The binder in this walk-through covers one face of a β-sheet on its target, where neighbouring strands present a patchwork of aromatic, greasy and charged side chains, edged by short loops. The target is a DUF4783 domain-containing protein from Cytophagia, and the binder is a nanobody, a single antibody domain that grips mainly through three loops, CDR1 to CDR3. Every structure and every binding outcome described here was computed; none was measured at the bench.

Target sequence: MKNSKNIFFTLFVLCTLCGFMSGANSREAEIAEIIRGSIKTGNAHTLAGHFERHLELVIDAEQVDFRHVGEGQAELILKNFFKKYPPKDFKYGFQGMASKVRYCTATYQVANGSNFQVYILMRVTDKDYRINTLHFKKE
Starting nanobody: QVQLQESGGGLVQPGGSLRLSCAASGTSFNPFAMGWYRQAPGKERELVASILSRRDIEYAESVEGRFTISRDNVKNTLYLQMNSLKPEDTAMYYCRDDIRGSWGQGTQVTVSS

This is the structural model for those sequences.
Amino acid sequence: MKNSKNIFFTLFVLCTLCGFMSGANSREAEIAEIIRGSIKTGNAHTLAGHFERHLELVIDAEQVDFRHVGEGQAELILKNFFKKYPPKDFKYGFQGMASKVRYCTATYQVANGSNFQVYILMRVTDKDYRINTLHFKKE
Amino acid sequence: QVQLQESGGGLVQPGGSLRLSCAASGTSFNPFAMGWYRQAPGKERELVASILSRRDIEYAESVEGRFTISRDNVKNTLYLQMNSLKPEDTAMYYCRDDIRGSWGQGTQVTVSS
Repeated sequence: MKNSKNIFFTLFVLCTLCGFMSGANSREAEIAEIIRGSIKTGNAHTLAGHFERHLELVIDAEQVDFRHVGEGQAELILKNFFKKYPPKDFKYGFQGMASKVRYCTATYQVANGSNFQVYILMRVTDKDYRINTLHFKKE
Repeated sequence: QVQLQESGGGLVQPGGSLRLSCAASGTSFNPFAMGWYRQAPGKERELVASILSRRDIEYAESVEGRFTISRDNVKNTLYLQMNSLKPEDTAMYYCRDDIRGSWGQGTQVTVSS
């Protein structure tokens, strides 16, 4: 229980407020920027490079609701999503952490006016960050 | 702002069951990281269970196997099914939006013979 949600709650606040954790913070910032850049440019291939083998993928506007979809299929779904809803901008919002996960919200702005709320959860293993959950919910 | 309202607490005998509900509302509501916390008299608030996605759910060791957290995204409602309740489960139970830091007002669970 020492690395439980009590520690998660404390670590979440400390890590968020400090923003200076050494190599782990630097690695997280690098990956966050790669993810932001790939989504902002509609690059499903680069984004999928950071997927777990299977992930939860939800896109409510397209009736996509997979608890467990393969990374290859998820890449194809996102390629079509980015084509149909071309990205104008992508901005991170709230963020949080637990012992082996990092998660955040973001706003996906579509070039043609509609926006999506985005939720991203990454599982962390030995400094490897893999997307376990990805949601796009239309505003 | 997200607003959280717990319900389903009460008095129950040891070995019994309760189901807590947390209704979430607000103009920007749809947090994906939600949790249940509890606070017994004289003790610090502690995590009971957290659902971060359908694939990532965490439980306190003391409740694992007895409690089940779940979520209904259509109703924007978080649940905690509590089975095989013990006197040490007696506490005020709070719903929390783990990403925004918002708390509900709590619902009392009392397990006694």

Residues are numbered sequentially along each chain. In the starting model, the binder's CDR2 did much of the work. Its Arg54 and Arg55 reached acidic target residues, Asp56 paired with the target's Arg123, and Leu52 lay on the target's Tyr103. From CDR1, Phe32 covered the target's Tyr119 and His135, while Ile99 of CDR3 sat among Phe94, Tyr103 and Thr105. Each round tested substitutions on the current lead, the best design so far.

The first round tried Ala33→Val/Ser50→Ala. Ala33, in CDR1, rested against the target's Tyr103; Ser50, at the start of CDR2, only grazed Lys5. The pair was predicted to weaken binding to the target, so the lead stayed. The variant's modelled placement was too uncertain to give new contacts. One possible reason is that the bulkier valine crowded Tyr103, though the pair cannot be separated.

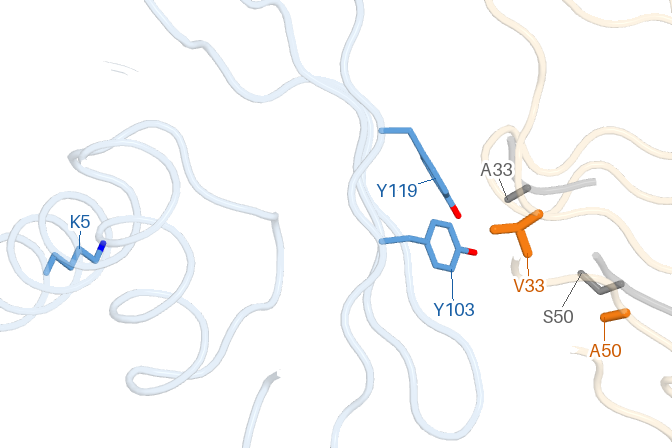
Ala33→Val/Ser50→Ala in close-up, with the old side chains in gray, the new ones in orange, and the target's Lys5, Tyr103 and Tyr119 in blue. These views use one predicted model apiece and draw its polar contacts as dashes; the text counts only contacts that most of the models share.

The second round returned to Ala33 with Ala33→Tyr/Glu58→Phe. Glu58, late in CDR2, brushed the target's Ala98 and Ser99. For binding to the target, the pair was predicted to be harmful, and the lead was kept. No reliable new contacts could be read from the model. Tyrosine is far larger than alanine, so crowding is again plausible, but losing Glu58's charge may have mattered too.

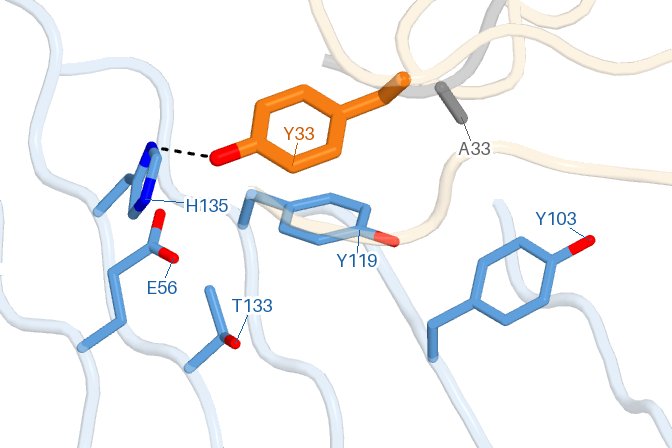
Ala33→Tyr beside the target's Glu56, Tyr103, Tyr119, Thr133 and His135.

Next came Phe32→Tyr/Ser53→Thr. Phe32 lay over the target's Tyr119 and His135, while Ser53, in CDR2, touched and hydrogen-bonded to Thr133. The computed flag on this pair was a possible affinity loss, and the lead was unchanged. With the new pose unresolved, the contacts do not say which substitution was responsible; both were chemically modest, adding a hydroxyl and a methyl group.

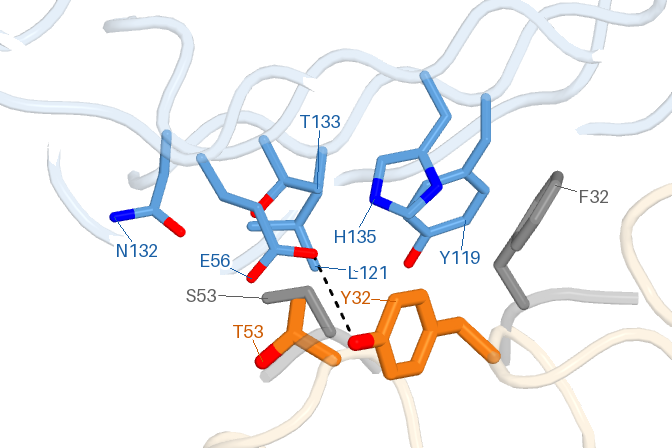
Phe32→Tyr/Ser53→Thr near the target's Glu56, Tyr119, Leu121, Asn132, Thr133 and His135.

The fourth round paired the same CDR2 change with a different partner: Ser28→Gly/Ser53→Thr. Ser28, in CDR1, had no steady contact with the target, whereas Ser53 held Thr133 as before. The binder bearing this pair was predicted to engage the target less tightly than the current lead, which therefore stood. The model gave no trustworthy replacement contacts. Threonine's extra methyl may not have suited the spot by Thr133, but neither round tested it alone.

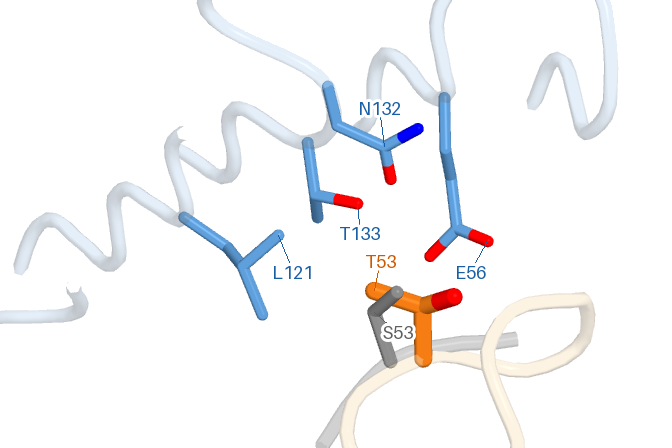
Ser53→Thr with the target's Glu56, Leu121, Asn132 and Thr133.

Then came Arg54→Lys/Ile99→Tyr. Arg54, in CDR2, formed salt bridges with the target's Glu56 and Asp65, lay against Glu56 and Arg67, and hydrogen-bonded to Glu56 through its backbone. Ile99 filled a place among Phe94, Tyr103 and Thr105. Together the substitutions were predicted to weaken binding, and neither was kept. The new arrangement was not confidently modelled. Lysine keeps the positive charge but has fewer hydrogen-bonding groups than arginine, which may have cost something between two acids.

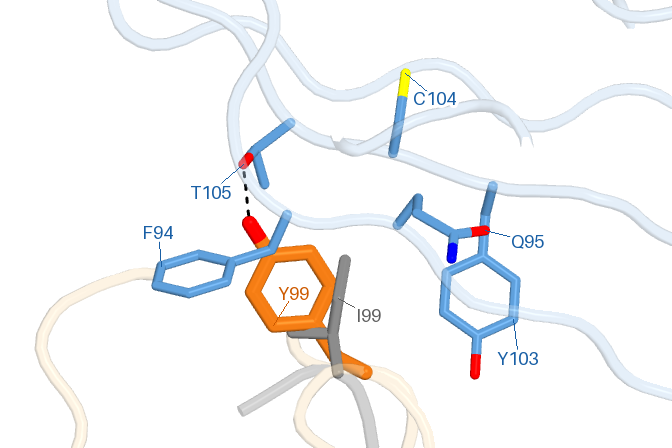
Ile99→Tyr among the target's Phe94, Gln95, Tyr103, Cys104 and Thr105.

Round six tested Ser28→His/Leu52→Val. Ser28 still had no steady partner, but Leu52, at the centre of CDR2, lay on the target's Tyr103 and hydrogen-bonded to Tyr119 through its backbone. For binding to the target, this pair was predicted to be severely harmful, and the lead remained. No dependable contacts emerged. Valine is smaller than leucine and would probably cover less of the greasy surface, although the new histidine cannot be excluded as a cause.

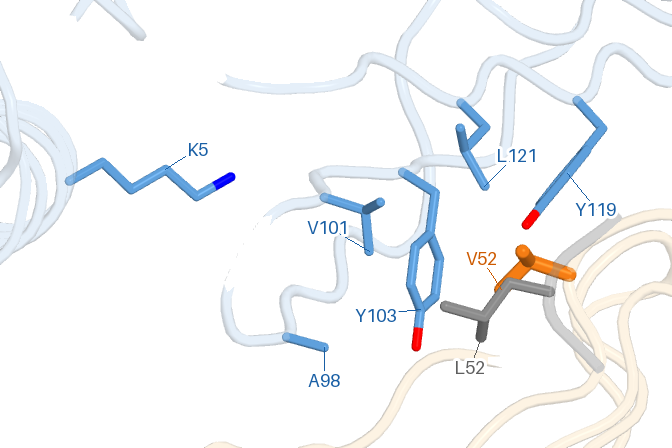
Leu52→Val facing the target's Lys5, Ala98, Val101, Tyr103, Tyr119 and Leu121.

Arg54 was revisited in round seven, as Asn30→Tyr/Arg54→Lys. Asn30, in CDR1, hydrogen-bonded to the target's Lys137; Arg54 still bridged Glu56 and Asp65. The flag here was a possible affinity loss, and a large one by prediction, so the lead held. The variant's own contacts were unclear. Losing arginine's richer hydrogen bonding could again have contributed, as could replacing Asn30 with a bulky aromatic.

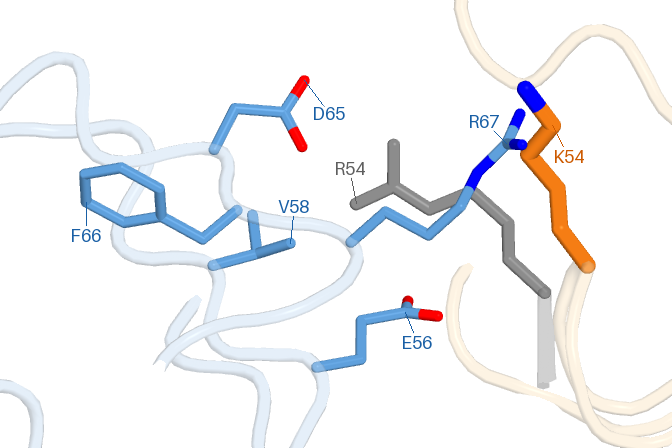
Arg54→Lys, laid onto the earlier design's pose, near the target's Glu56, Val58, Asp65, Phe66 and Arg67.

Round eight offered Arg54→Lys/Arg100→Pro. Arg54 had the same acidic partners, and Arg100, in CDR3, had no steady target contact. The binder bearing both was predicted to engage the target less tightly than the current lead, which was retained. Its contacts could not be assigned with confidence. Lysine had now been on the losing side with three different partners, which makes it a likely contributor, though not a proven one.

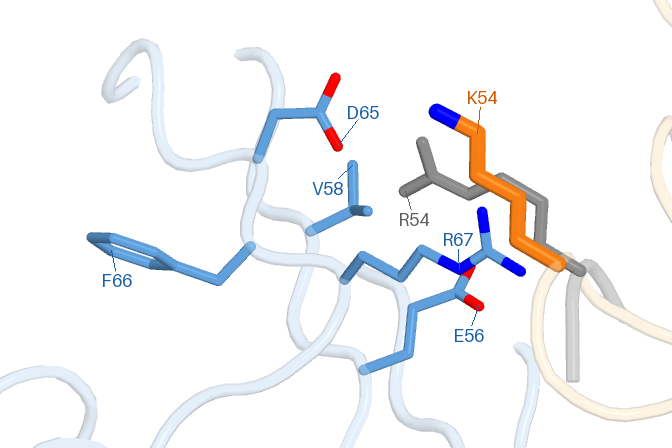
Arg54→Lys with the target's Glu56, Val58, Asp65, Phe66 and Arg67.

The ninth round combined Phe32→Asn/Leu52→Val. Phe32 covered Tyr119 and His135 on the target, and Leu52 covered Tyr103. The pair was predicted to weaken binding greatly, and it was dropped. The model settled on no clear new contacts. Both substitutions shrink a hydrophobic side chain, and asparagine is polar as well, so a loss of greasy contact is the natural inference.

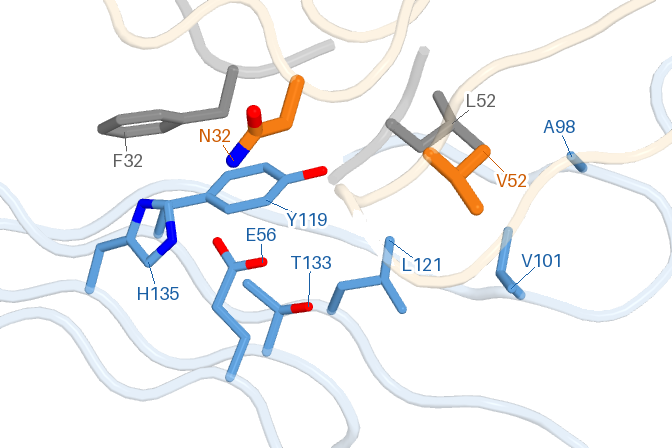
Phe32→Asn/Leu52→Val near the target's Glu56, Ala98, Val101, Tyr119, Leu121, Thr133 and His135.

In round ten, Leu52→Ile/Arg54→Gln altered two CDR2 residues at once: the one on Tyr103 and the one paired with Glu56 and Asp65. For binding to the target, the result was predicted to be strongly harmful, leaving the lead in place. New contacts were again indeterminate. Glutamine carries no charge and cannot form arginine's salt bridges, a probable part of the loss; the share due to isoleucine is unknown.

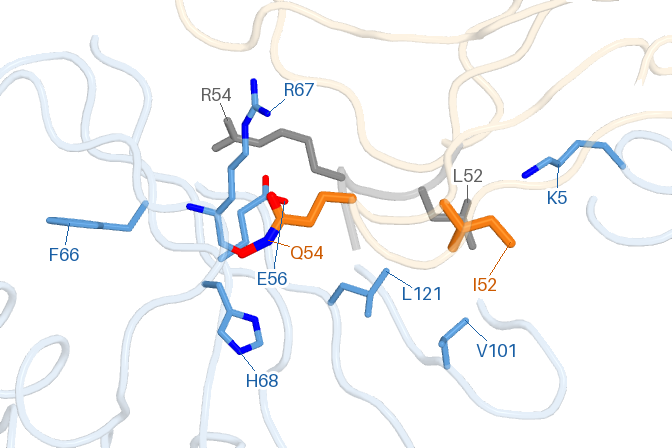
Leu52→Ile/Arg54→Gln around the target's Lys5, Glu56, Phe66, Arg67, His68, Val101 and Leu121.

Round eleven tested Ala33→Gly/Arg55→Thr. Ala33 touched Tyr103. Arg55, in CDR2, formed a salt bridge with the target's Glu52, hydrogen-bonded to His68 and to the backbone of His54, and lay against Leu55, Glu56 and Asn132. The flag was a possible affinity loss by prediction, and the lead stayed. The model could not place the variant firmly. Threonine is short and uncharged, so it probably could not replace arginine's reach or its salt bridge.

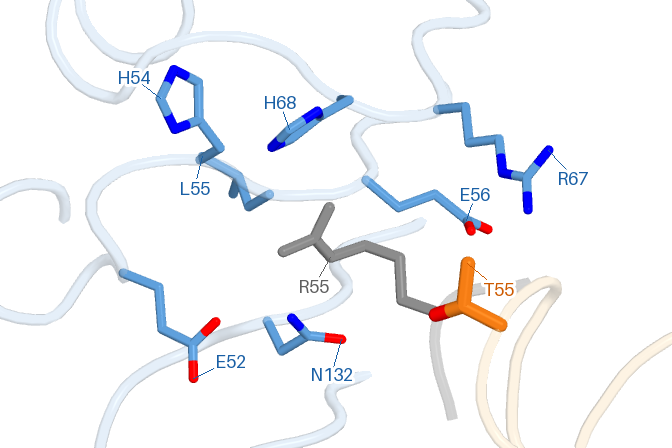
Arg55→Thr beside the target's Glu52, His54, Leu55, Glu56, Arg67, His68 and Asn132.

Round twelve paired Leu52→Tyr/Arg100→Gln. Leu52 rested on Tyr103, with its backbone bonded to Tyr119; Arg100 had no steady target contact. The binder bearing this pair was predicted to engage the target far more tightly than the current lead, so both substitutions were carried forward. Tyr52 kept the backbone bond and spread over the target's Ala98, Val101, Tyr103 and Leu121, while Gln100 met Phe94. The larger aromatic ring probably helped by covering more hydrophobic surface, though Gln100's share was not isolated. Arg55 now sat close to the target's Arg123, an uncomfortable match of like charges.

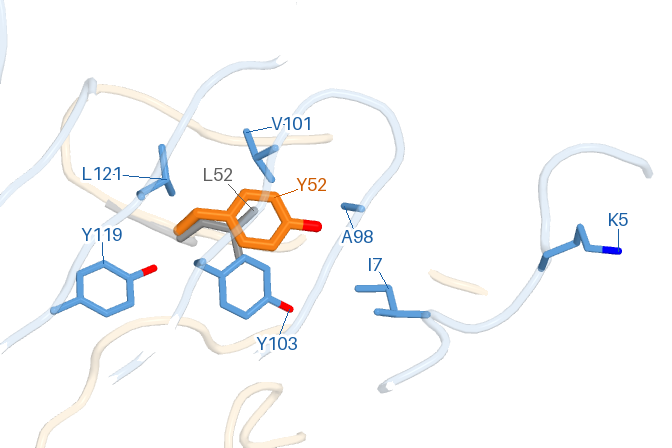
Leu52→Tyr over the target's Lys5, Ile7, Ala98, Val101, Tyr103, Tyr119 and Leu121.

On this new lead, round thirteen tried Met34→Val/Asp56→Asn. Met34, in CDR1, had no steady target contact. Asp56 touched Val101, Leu121 and Arg123, formed a salt bridge with Arg123 and hydrogen-bonded to Asn132. The pair was predicted to strengthen binding plainly, and both substitutions were kept. Asn56 exchanged the salt bridge for a hydrogen bond to Arg123 and held on to Asn132, while Glu58 gained a hydrogen bond to the backbone of Lys100. Asparagine's polar side chain evidently still suited these partners in the model, but the contacts do not fully explain why giving up a charge pair should help.

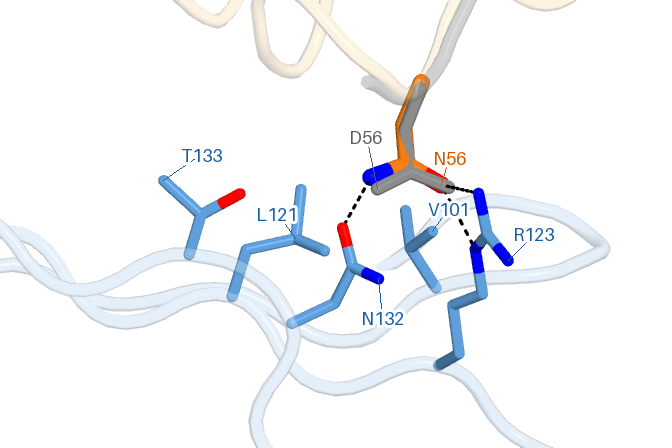
Asp56→Asn with the target's Val101, Leu121, Arg123, Asn132 and Thr133.

Round fourteen tested Asn30→Ser/Arg55→Asp. Asn30 no longer had a steady target contact. Arg55 lay on Glu56 and Arg67 and hydrogen-bonded to the backbone of His54, but remained near the like-charged Arg123. For binding to the target, the pair was predicted to be beneficial, by a plain margin, and it joined the lead. Asp55 formed a salt bridge with Arg67 and a hydrogen bond to His68; elsewhere, the binder's Asp98 gained a hydrogen bond to Tyr103. Reversing the charge probably turned a repulsion into an attraction on this basic patch, while Ser30 still touched nothing steadily.

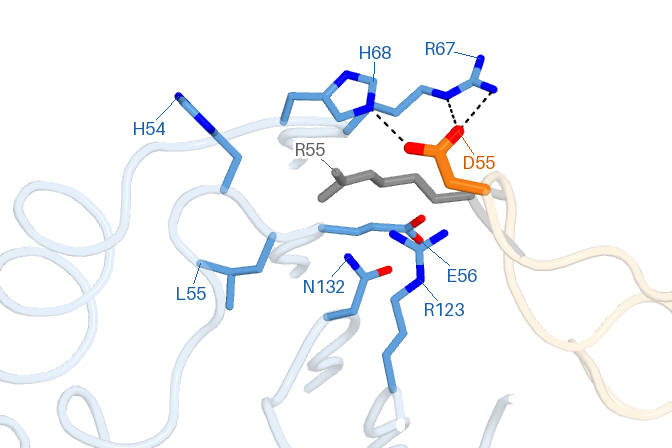
Arg55→Asp near the target's His54, Leu55, Glu56, Arg67, His68, Arg123 and Asn132.

Round fifteen examined Tyr52→His/Ser53→Gly. Tyr52 covered Ala98, Val101 and Tyr103, with its backbone bonded to Tyr119; Ser53 held Thr133. The flag was a possible affinity loss, predicted to be large, and the lead was kept. His52 lost Ala98 and the backbone bond, Gly53 touched nothing steadily, and the whole pose shifted, costing Arg54 its salt bridge with Asp65. Histidine's smaller, more polar ring may suit this greasy patch less well, while glycine has no side chain with which to hold Thr133.

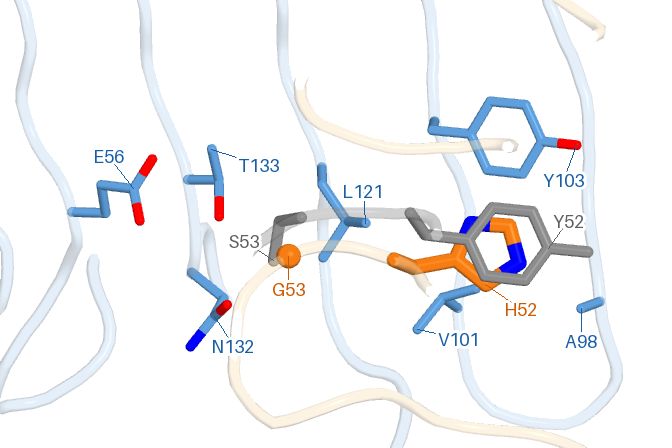
Tyr52→His/Ser53→Gly around the target's Glu56, Ala98, Val101, Tyr103, Leu121, Asn132 and Thr133.

In round sixteen, the pair was Tyr52→Phe/Glu58→Ile. Tyr52 was placed as before, and Glu58 now touched Ala98 and Lys100 and hydrogen-bonded to Ser99 and to the backbones of Ser99 and Lys100. The binder bearing the pair was predicted to engage the target far less tightly than the current lead, which stood. Phe52 still covered the hydrophobic patch but lost the backbone bond to Tyr119, and Ile58 kept only Ala98. Isoleucine cannot make glutamate's polar contacts, a likely part of the cost.

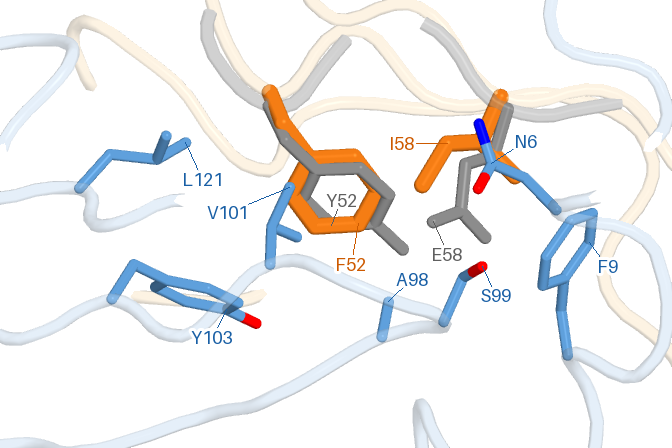
Tyr52→Phe/Glu58→Ile, with the old binder laid onto the new pose, near the target's Asn6, Phe9, Ala98, Ser99, Val101, Tyr103 and Leu121.

Round seventeen tried Tyr52→Leu/Asn56→Tyr. Besides Tyr52's contacts, this involved Asn56, which lay on Val101 and Leu121 and hydrogen-bonded to Arg123 and Asn132. The pair was predicted to weaken binding greatly, and the lead did not change. Leu52 kept Tyr103 and the backbone bond but lost Ala98 and Val101; Tyr56 kept only Val101. The loss of Asn56's polar contacts and of Tyr52's broad coverage both fit the result.

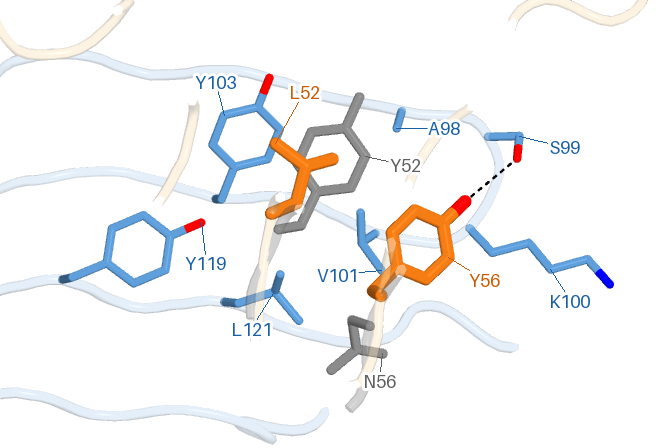
Tyr52→Leu/Asn56→Tyr with the target's Ala98, Ser99, Lys100, Val101, Tyr103, Tyr119 and Leu121.

Round eighteen tested Tyr52→Met/Asn56→His, at the same two positions with the same contacts at stake. For binding to the target, the pair was predicted to be severely harmful, and it was set aside. Met52 retained the backbone bond and much of the hydrophobic contact, losing Ala98, while His56 touched Val101, Leu121 and Arg123 without Asn56's hydrogen bonds. That missing polar pairing is the clearest difference, though it may not be the whole story.

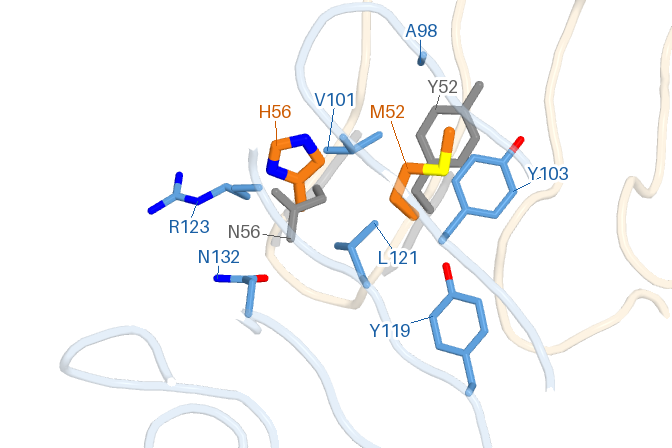
Tyr52→Met/Asn56→His near the target's Ala98, Val101, Tyr103, Tyr119, Leu121, Arg123 and Asn132.

The best design overall was therefore the lead from round fourteen, predicted to bind far more tightly than the start. It carries Asn30→Ser, Met34→Val, Leu52→Tyr, Arg55→Asp, Asp56→Asn and Arg100→Gln.

Final nanobody: QVQLQESGGGLVQPGGSLRLSCAASGTSFSPFAVGWYRQAPGKERELVASIYSRDNIEYAESVEGRFTISRDNVKNTLYLQMNSLKPEDTAMYYCRDDIQGSWGQGTQVTVSS

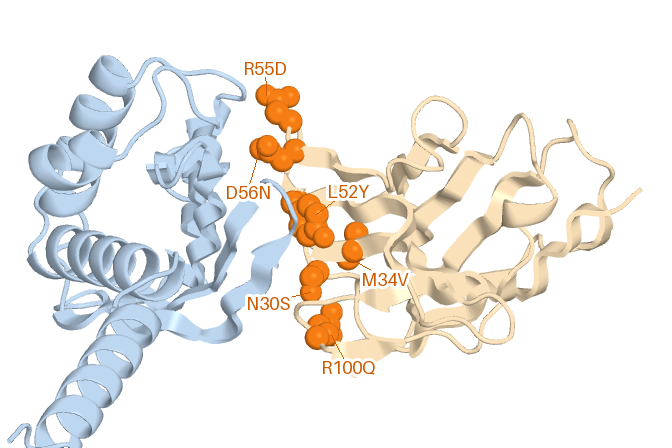
The whole final complex, with the target in pale blue, the binder in pale orange, and the side chains that differ from the start as orange spheres.

Taken together, the predictions favor a CDR2-centred binder. Position 52 wants a large aromatic with a hydroxyl, tyrosine, over Ala98, Val101 and Tyr103; valine, isoleucine, leucine, methionine, histidine and phenylalanine all appeared in weaker designs, though always with a partner substitution. Position 54 favors arginine facing Glu56 and Asp65, and lysine or glutamine is best avoided. Position 55 favors an acid toward Arg67 and His68. Position 56 favors asparagine, small and polar, beside Arg123 and Asn132, rather than a bulkier ring.

Around that core, the predictions favor keeping Ser53 on Thr133, Glu58 by Ser99 and Lys100, Phe32 over Tyr119 and His135, small Ala33 against Tyr103, and Ile99 by Phe94 and Thr105. Every alternative tried at these positions lost, but never alone, so this advice is softer. The changes at positions 30, 34 and 100 came along with stronger partners, and their own value remains unknown.